Engineering an antibody Fv against a Brevundimonas LuxR-type protein

The target is an HTH luxR-type domain-containing protein from Brevundimonas: MRQTPPFPLPARALTHRQRQCLTLAAEGLTSARIGTALGLSPRTVDEHLADACNLLGVRTRIQAVARLTAALSDSPTPVSTPP

The starting binder is an antibody Fv with heavy and light variable domains: VH: EVQLLESGGGLVQPGGSLRLSCAVSGITVSNYQMNWVRQAPGKGLEWIGIIYGNGRTDYATWAKGRFTISRDNSKNTVYLQMNSLRAEDTAVYYCARDNKGGYNLAAPGLWGQGTLVTVSS VL: DIQMTQSPSSVSASVGDRVTITCQSSPSVGEVVVSWYQQKPGKAPKLLIYEASKLQSGVPSRFSGSGSGTDFTLTISSLQPEDFATYYCGGLDSNNSPFTFGGGTKVEIK

Predicted structure:
């Protein structure tokens, strides 16, 4: 069994859509407003944010925002592919 | 059609080790946050820990050091390694998937049926 | 880890009664995110309520959740025969990963 990295993966694991949603969430937008901005339902936005949380190894979007900010500061390498 | 099936429970002596499996079908397990929870006979629920899609784990403070959660994506299976077992570790052990699609995903939502671990001399 | 204090530990009730169960969290840095579970003997727990007040799919509308801050409530508006079970709250601080269950409330037939 191959062990996963001992620390959170960089934000490069996120898809383009996940990064878009999380970036707007970091700006304080609700799922409804993110949905309006991106042409997505609030449910679909919630799913993207949940997937981002899972990929960043956290349970909440507040924690995911913190991980995204830290990952961008530590690594300038672009990551996600669009869904 | 999503199923979580725990296995690997049984009788073990104090000080021993045991690895539990949670075989998952109907979903790709790494797309979800997966929990282990236990329940001693006649007692309440006790959260053990969680594994995320990126492989990070978090644990209840009491579980750190003795319990380790891991995942094998090729087998779509989550594991709980338990070491230095004591009588108080006797419990039914459940795996549970976090609820997905809520505003804050912070709750085990879909549960397996559990596997009994008995730690006895 | 936050602590979740659940009360009462048991309640004896009749079909048709309104049952109220409370859960109080220890102080937290972030918002407390609360869920409620039902467990029948020999069965795995079943999620009823998530995010304090949102009803899980397939759960009857007689179940409701409310509360904010540190104080949370599960209400069964009209107890049915199938509702005799043990109920648990569970939660976490939104800024923290560890989850914690309350001690449980056994709802018994009078």
């Amino acid at each position: 069994m191959r062990q996963t990295p001992p620390f959170p993966l960089p934000a490069r694991a996120l898809t383009h859509r996940q990064r878009q949603c999380l970036t707007l969430a970091a700006e304080g937008l609700t799922s409804a407003r993110i949905g309006t901005a991106l042409g997505l339902s609030p449910r679909t936005v919630d799913e993207h944010l949940a997937d981002a949380c899972n990929l960043l190894g956290v349970r909440t979007r507040i924690q995911a925002v913190a991980r995204l900010t830290a990952a961008l500061s530590d690594s300038p390498t672009p990551v996600s592919t669009p869904p | 059609e999503v199923q979580l099936l725990e296995s690997g429970g049984g009788l073990v002596q104090p000080g021993g080790s045991l690895r539990l499996s949670c075989a998952v079908s109907g979903i790709t397990v790494s797309n979800y946050q997966m929990n282990w929870v236990r329940q001693a006979p006649g007692k309440g629920l006790e959260w053990i820990g969680i594994i995320y899609g990126n492989g990070r784990t978090d644990y209840a403070t009491w579980a750190k050091g003795r319990f380790t959660i891991s995942r094998d994506n090729s087998k779509n299976t989550v594991y709980l390694q338990m070491n230095s077992l004591r009588a108080e570790d006797t419990a039914v052990y459940y795996c549970a998937r976090d609820n997905k699609g809520g505003y804050n995903l912070a709750a085990p939502g879909l549960w397996g049926q559990g596997t009994l671990v008995t730690v006895s001399s | 880890d936050i602590q979740m204090t659940q009360s009462p530990s048991s309640v004896s009730a009749s079909v048709g009664d309104r049952v109220t169960i409370t859960c109080q969290s220890s102080p937290s840095v972030g918002e407390v995110v609360v869920s409620w579970y039902q467990q029948k003997p020999g069965k795995a727990p079943k999620l009823l309520i998530y995010e304090a007040s949102k009803l899980q799919s397939g759960v009857p509308s007689r179940f409701s959740g409310s509360g904010s801050g540190t104080d949370f409530t599960l209400t069964i508006s009209s107890l049915q025969p199938e509702d005799f079970a043990t109920y648990y709250c569970g939660g976490l601080d939104s800024n923290n990963s560890p989850f914690t269950f309350g001690g449980g409330t056994k709802v018994e037939i009078k």

The site centres on a short target loop, Gly57 to Thr60, which carries Arg59. The preceding helix contributes Ala50, Asp51, Asn54 and Leu55, and the following one contributes Arg61. Binder residues are always marked heavy or light, all others belong to the target, and numbering runs sequentially along each chain. Every structure and outcome here comes from computation, not measurement.

The first candidate makes the change heavy N54D, and its predicted affinity is lower than that of the starting design. Heavy Asn54, in CDR-H2, rests against Leu55. The aspartate version yields no reliable model of the complex, so its contacts cannot explain the loss. The starting sequence remains the working design.

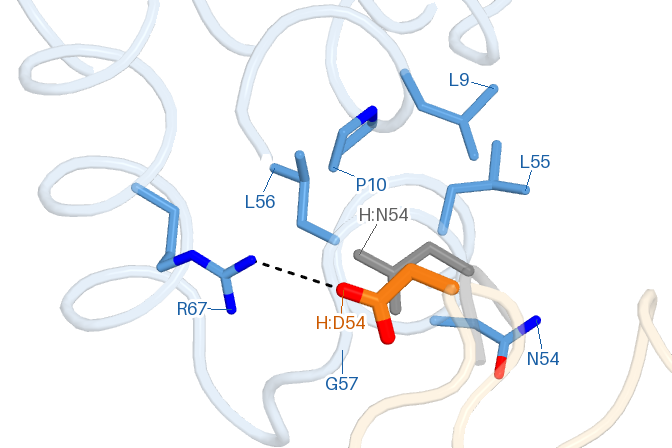
Heavy N54D near Asn54, Leu55 and Gly57, with the old side chain gray, the new one orange and target residues blue. The close-ups each come from a single predicted structure, whose polar contacts are dashed; some don't hold up in repeat predictions, and the text doesn't count them.

Heavy N54S leaves predicted affinity about the same. Serine gives up the packing against Leu55, while its backbone forms a hydrogen bond with that of target Asn54. The two effects may offset each other, and the change is not kept.

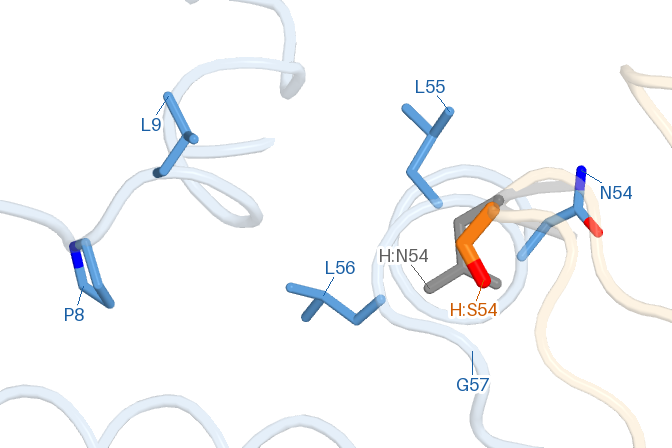
Heavy N54S beside target Asn54, Leu55 and Leu56.

With heavy Q33P, predicted affinity is higher. The CDR-H1 glutamine lies against Asn54 and hydrogen-bonds to the Val58 backbone, whereas proline retains only the Asn54 contact. Its ring restricts the backbone, which may steady the binding conformation enough to outweigh the lost bond. The change enters the working design.

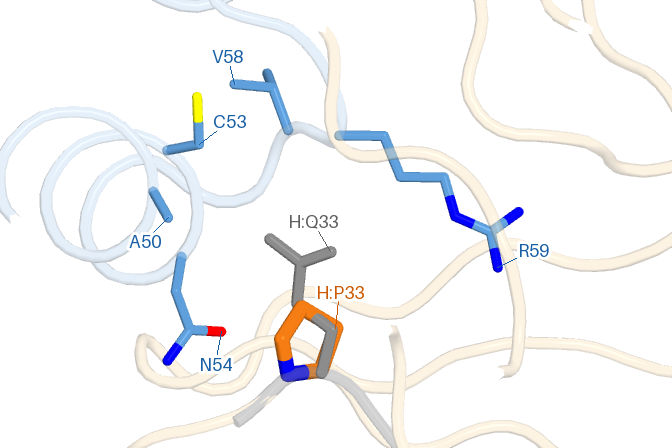
Heavy Q33P with target Asn54, Val58 and Arg59.

Heavy Y52L lowers predicted affinity. Both side chains at this CDR-H2 position cover Gly57, Val58 and Arg59, but with leucine two other hydrogen bonds disappear: heavy Asn35 to Arg59, and heavy Asn54 to the Leu55 backbone. Tyrosine may seat the target loop more precisely, and it stays.

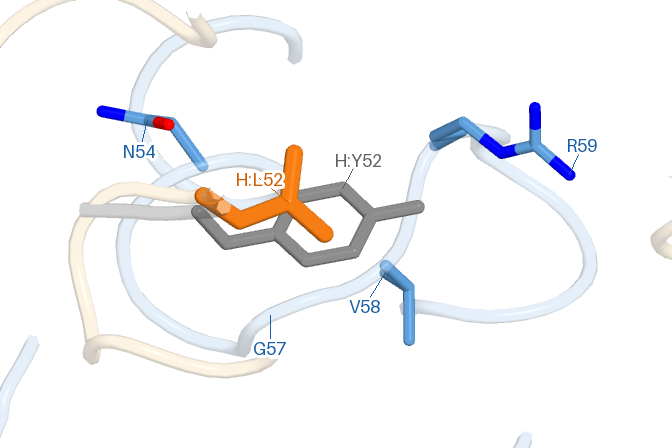
Heavy Y52L against target Gly57, Val58 and Arg59.

Predicted affinity is higher for heavy Y103Q, in CDR-H3. Like tyrosine, glutamine lies against Arg61 and hydrogen-bonds to it through the backbone. Nearby, heavy Leu105 gains a backbone hydrogen bond to Arg59, suggesting that the slimmer side chain lets the loop settle more favorably. This candidate becomes the working design.

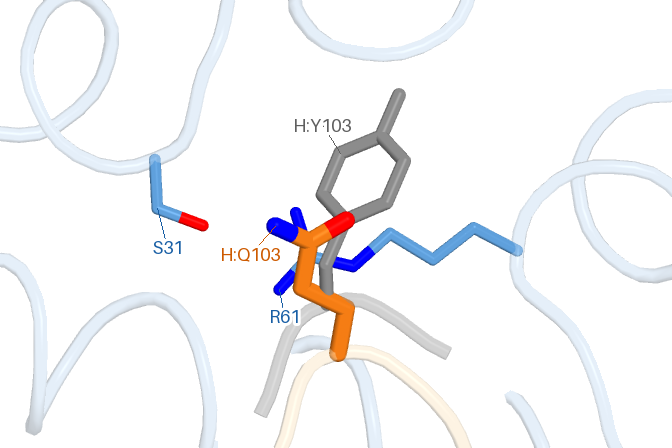
Heavy Y103Q with target Ser31 and Arg61.

Heavy K100Q gives much lower predicted affinity. The CDR-H3 lysine runs along Ala50 and forms a salt bridge with Asp51, while neutral glutamine only grazes Ala50. Losing the charge pair and the packing together is the likely cost, so lysine is retained.

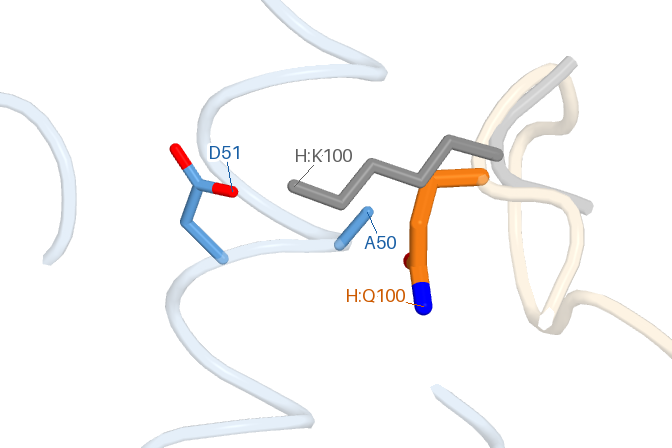
Heavy K100Q beside target Ala50 and Asp51.

The next candidate combines heavy N104D, heavy P108F and light N96G, and predicted affinity is higher. Heavy Asp104 keeps the asparagine's packing against Thr60 and its hydrogen bond to the Arg61 backbone. Before and after, heavy position 108 only brushes Arg59 and light position 96 only brushes Gln63. Heavy Ile50 loses its contact with Arg59, and light Asn95 its backbone hydrogen bond to Gln63. These contacts do not explain the gain, and no single change can take the credit. All three are carried forward.

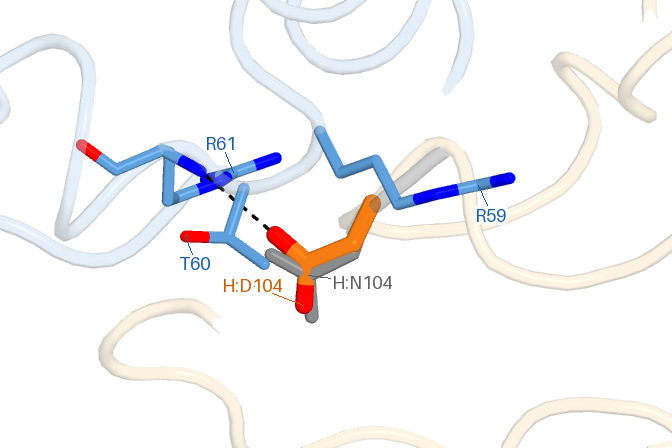
Heavy N104D with target Arg59, Thr60 and Arg61.

Heavy L105M makes little difference to predicted affinity. Leucine nestles among Ala50, Cys53, Asn54 and Arg59. Methionine, also hydrophobic, keeps the first three contacts and both backbone hydrogen bonds to Arg59, while heavy Ile50 takes up packing against that arginine. The working design keeps leucine.

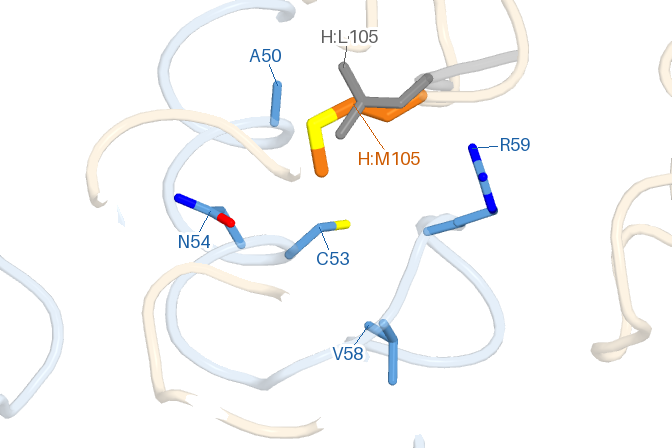
Heavy L105M among target Ala50, Cys53, Asn54 and Arg59.

For heavy F108D, predicted affinity is lower. Phenylalanine has only a glancing contact with Arg59, and aspartate, despite its complementary charge, makes no lasting contact with the target. Heavy Leu105 also loses its packing against Cys53 and Asn54. Phenylalanine may therefore act indirectly by supporting the shape of CDR-H3, and it stays.

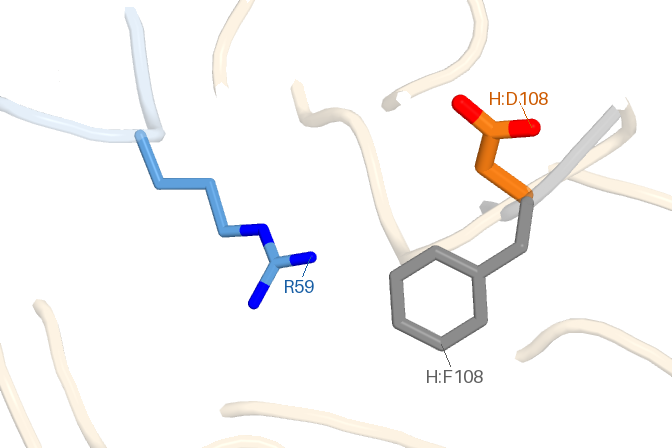
Heavy F108D near target Arg59.

Together, heavy G101S, L105M and G109D leave predicted affinity essentially level. Heavy Ser101 just reaches Asp46, where glycine has no stable contact, and heavy position 109 engages the target in neither form. Heavy Met105 again keeps the helix contacts and backbone bonds while heavy Ile50 meets Arg59. None of the three is adopted.

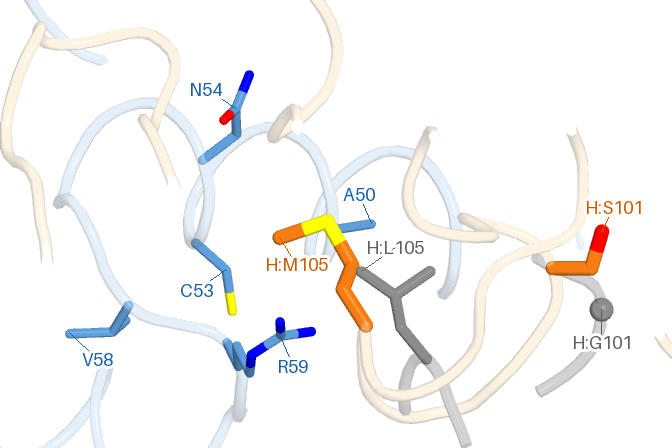
Heavy L105M and G101S, with target Ala50, Cys53, Asn54 and Arg59.

Combining heavy Y52T, heavy G102P and light N95R makes predicted affinity much lower. The small threonine reaches Gly57 but no longer covers Val58 or Arg59. Heavy Asn35 loses its hydrogen bond to Arg59, as it does with heavy Y52L, and heavy Leu105 loses Cys53. The other two positions keep their faint contacts, heavy 102 with Asp46 and light 95 with Ile62 and Gln63. Removing the tyrosine is a plausible contributor, although proline could also strain CDR-H3. The candidate is set aside.

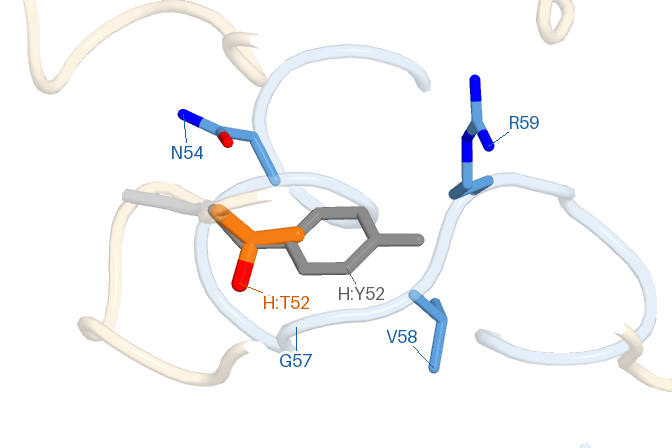
Heavy Y52T with target Gly57, Val58 and Arg59.

Heavy Y52W has lower predicted affinity than the working design. Tryptophan covers the same three loop residues as tyrosine, so the contacts offer no explanation. Taken with the leucine result, this suggests that tyrosine's particular shape or hydroxyl matters beyond being hydrophobic or aromatic. Tyrosine remains.

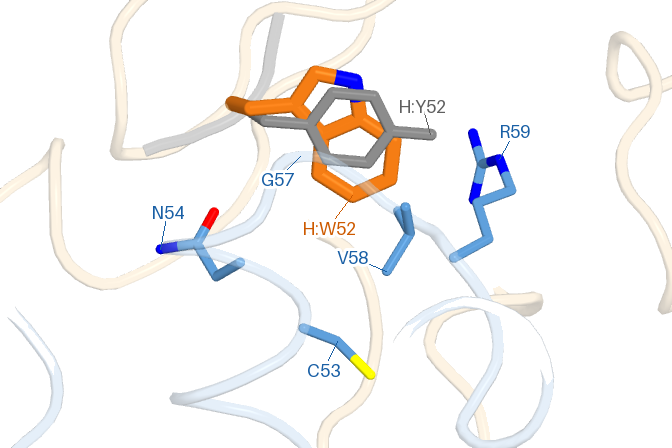
Heavy Y52W against target Gly57, Val58 and Arg59.

On its own, heavy G101S leaves predicted affinity about where it is. Neither glycine nor serine holds a contact with the target here, which fits a position with room for a small side chain. Glycine is kept.

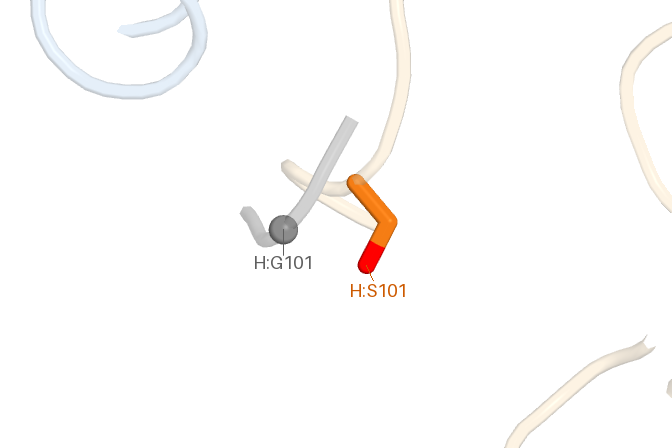
Heavy G101S, with no target residue close enough to draw.

Predicted affinity is much lower when heavy N35E, N54I and Q103W are made together. Heavy Glu35 turns a hydrogen bond to Arg59 into a salt bridge. Heavy Ile54 adds Phe7 to its Leu55 contact but cannot make the asparagine's bond to the Leu55 backbone. Heavy Trp103 spreads over Asp46, Leu49 and Arg61 while losing the backbone bond to Arg61. Heavy Gly53 also loses its backbone pairing with Asn54, and heavy Lys100 its contact with Ala50. The new contacts apparently fail to repay these losses, though the responsible change cannot be singled out. The working design stands.

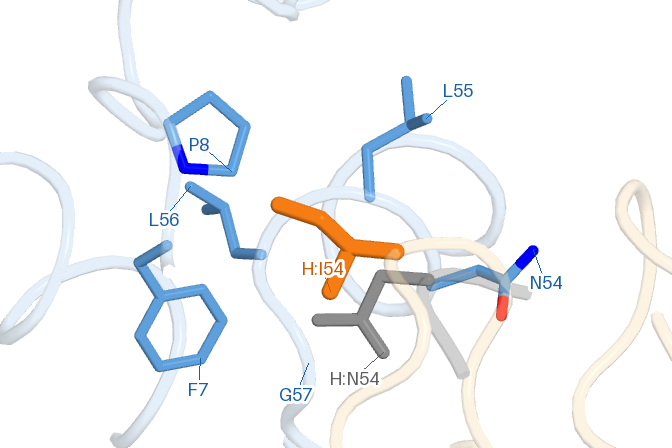
Heavy N54I near target Phe7, Asn54 and Leu55.

A candidate with heavy N35R, L105V and F108M shows much lower predicted affinity. Heavy Arg35 loses the asparagine's bond to Arg59, the shorter heavy Val105 gives up Cys53, Asn54 and a backbone bond to Arg59, and heavy Met108 has no lasting target contact. Heavy Trp47, Ile50 and Tyr52 make new contacts with Arg59, but its salt bridge to heavy Asp98 is gone. Heavy Arg56 and Lys100 lose packing as well. An added positive charge may disturb the Arg59 pocket, but its effect cannot be separated from the other changes. None is kept.

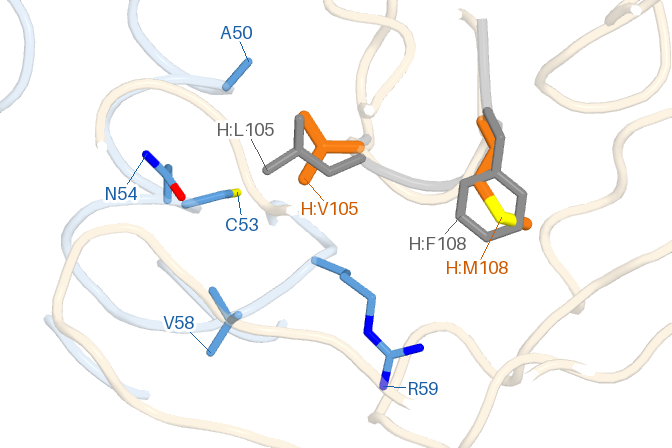
Heavy L105V and F108M with target Ala50, Cys53, Asn54 and Arg59.

The best design overall carries heavy Q33P, Y103Q, N104D and P108F with light N96G, and its predicted affinity is much higher than that of the start. Its sequence is: VH: EVQLLESGGGLVQPGGSLRLSCAVSGITVSNYPMNWVRQAPGKGLEWIGIIYGNGRTDYATWAKGRFTISRDNSKNTVYLQMNSLRAEDTAVYYCARDNKGGQDLAAFGLWGQGTLVTVSS VL: DIQMTQSPSSVSASVGDRVTITCQSSPSVGEVVVSWYQQKPGKAPKLLIYEASKLQSGVPSRFSGSGSGTDFTLTISSLQPEDFATYYCGGLDSNGSPFTFGGGTKVEIK

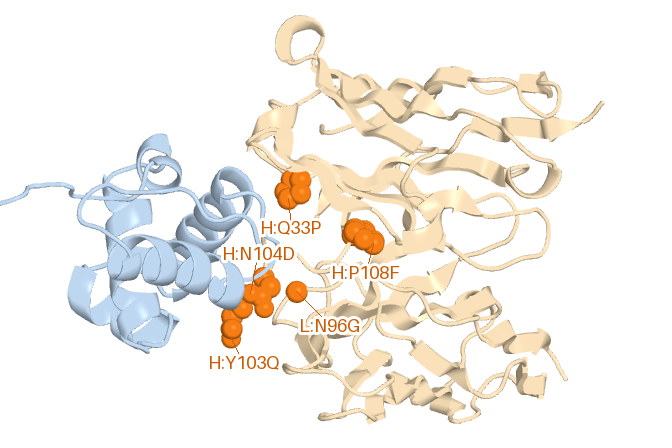
The final complex, with the target pale blue, the binder pale orange and side chains that differ from the start as orange spheres.

The predictions favor a binder that surrounds Arg59 and grips the helices on either side. Arg59 receives a negative charge from heavy Asp98, hydrogen bonds from heavy Asn35 and the heavy Leu105 backbone, and packing from heavy Tyr52 and light Leu92. Along the preceding helix, the favored residues are lysine at heavy 100 to pair with Asp51, leucine or methionine at heavy 105, and proline at heavy 33 against Asn54. The backbones of heavy Ser30, Asn31 and Gly53 also hold that asparagine. At Arg61, glutamine is preferred to tyrosine at heavy 103, while heavy Asp104, heavy Phe108 and light Gly96 are favored as a set.

Serine appears tolerated at heavy 54 and 101. The predictions argue against neutralizing heavy Lys100, replacing heavy Tyr52 with either a smaller or a larger side chain, and placing aspartate at heavy 54 or 108. They also disfavor combinations that gain contacts at the expense of the backbone hydrogen bonds to Asn54 and Arg61 or the salt bridge between heavy Asp98 and Arg59.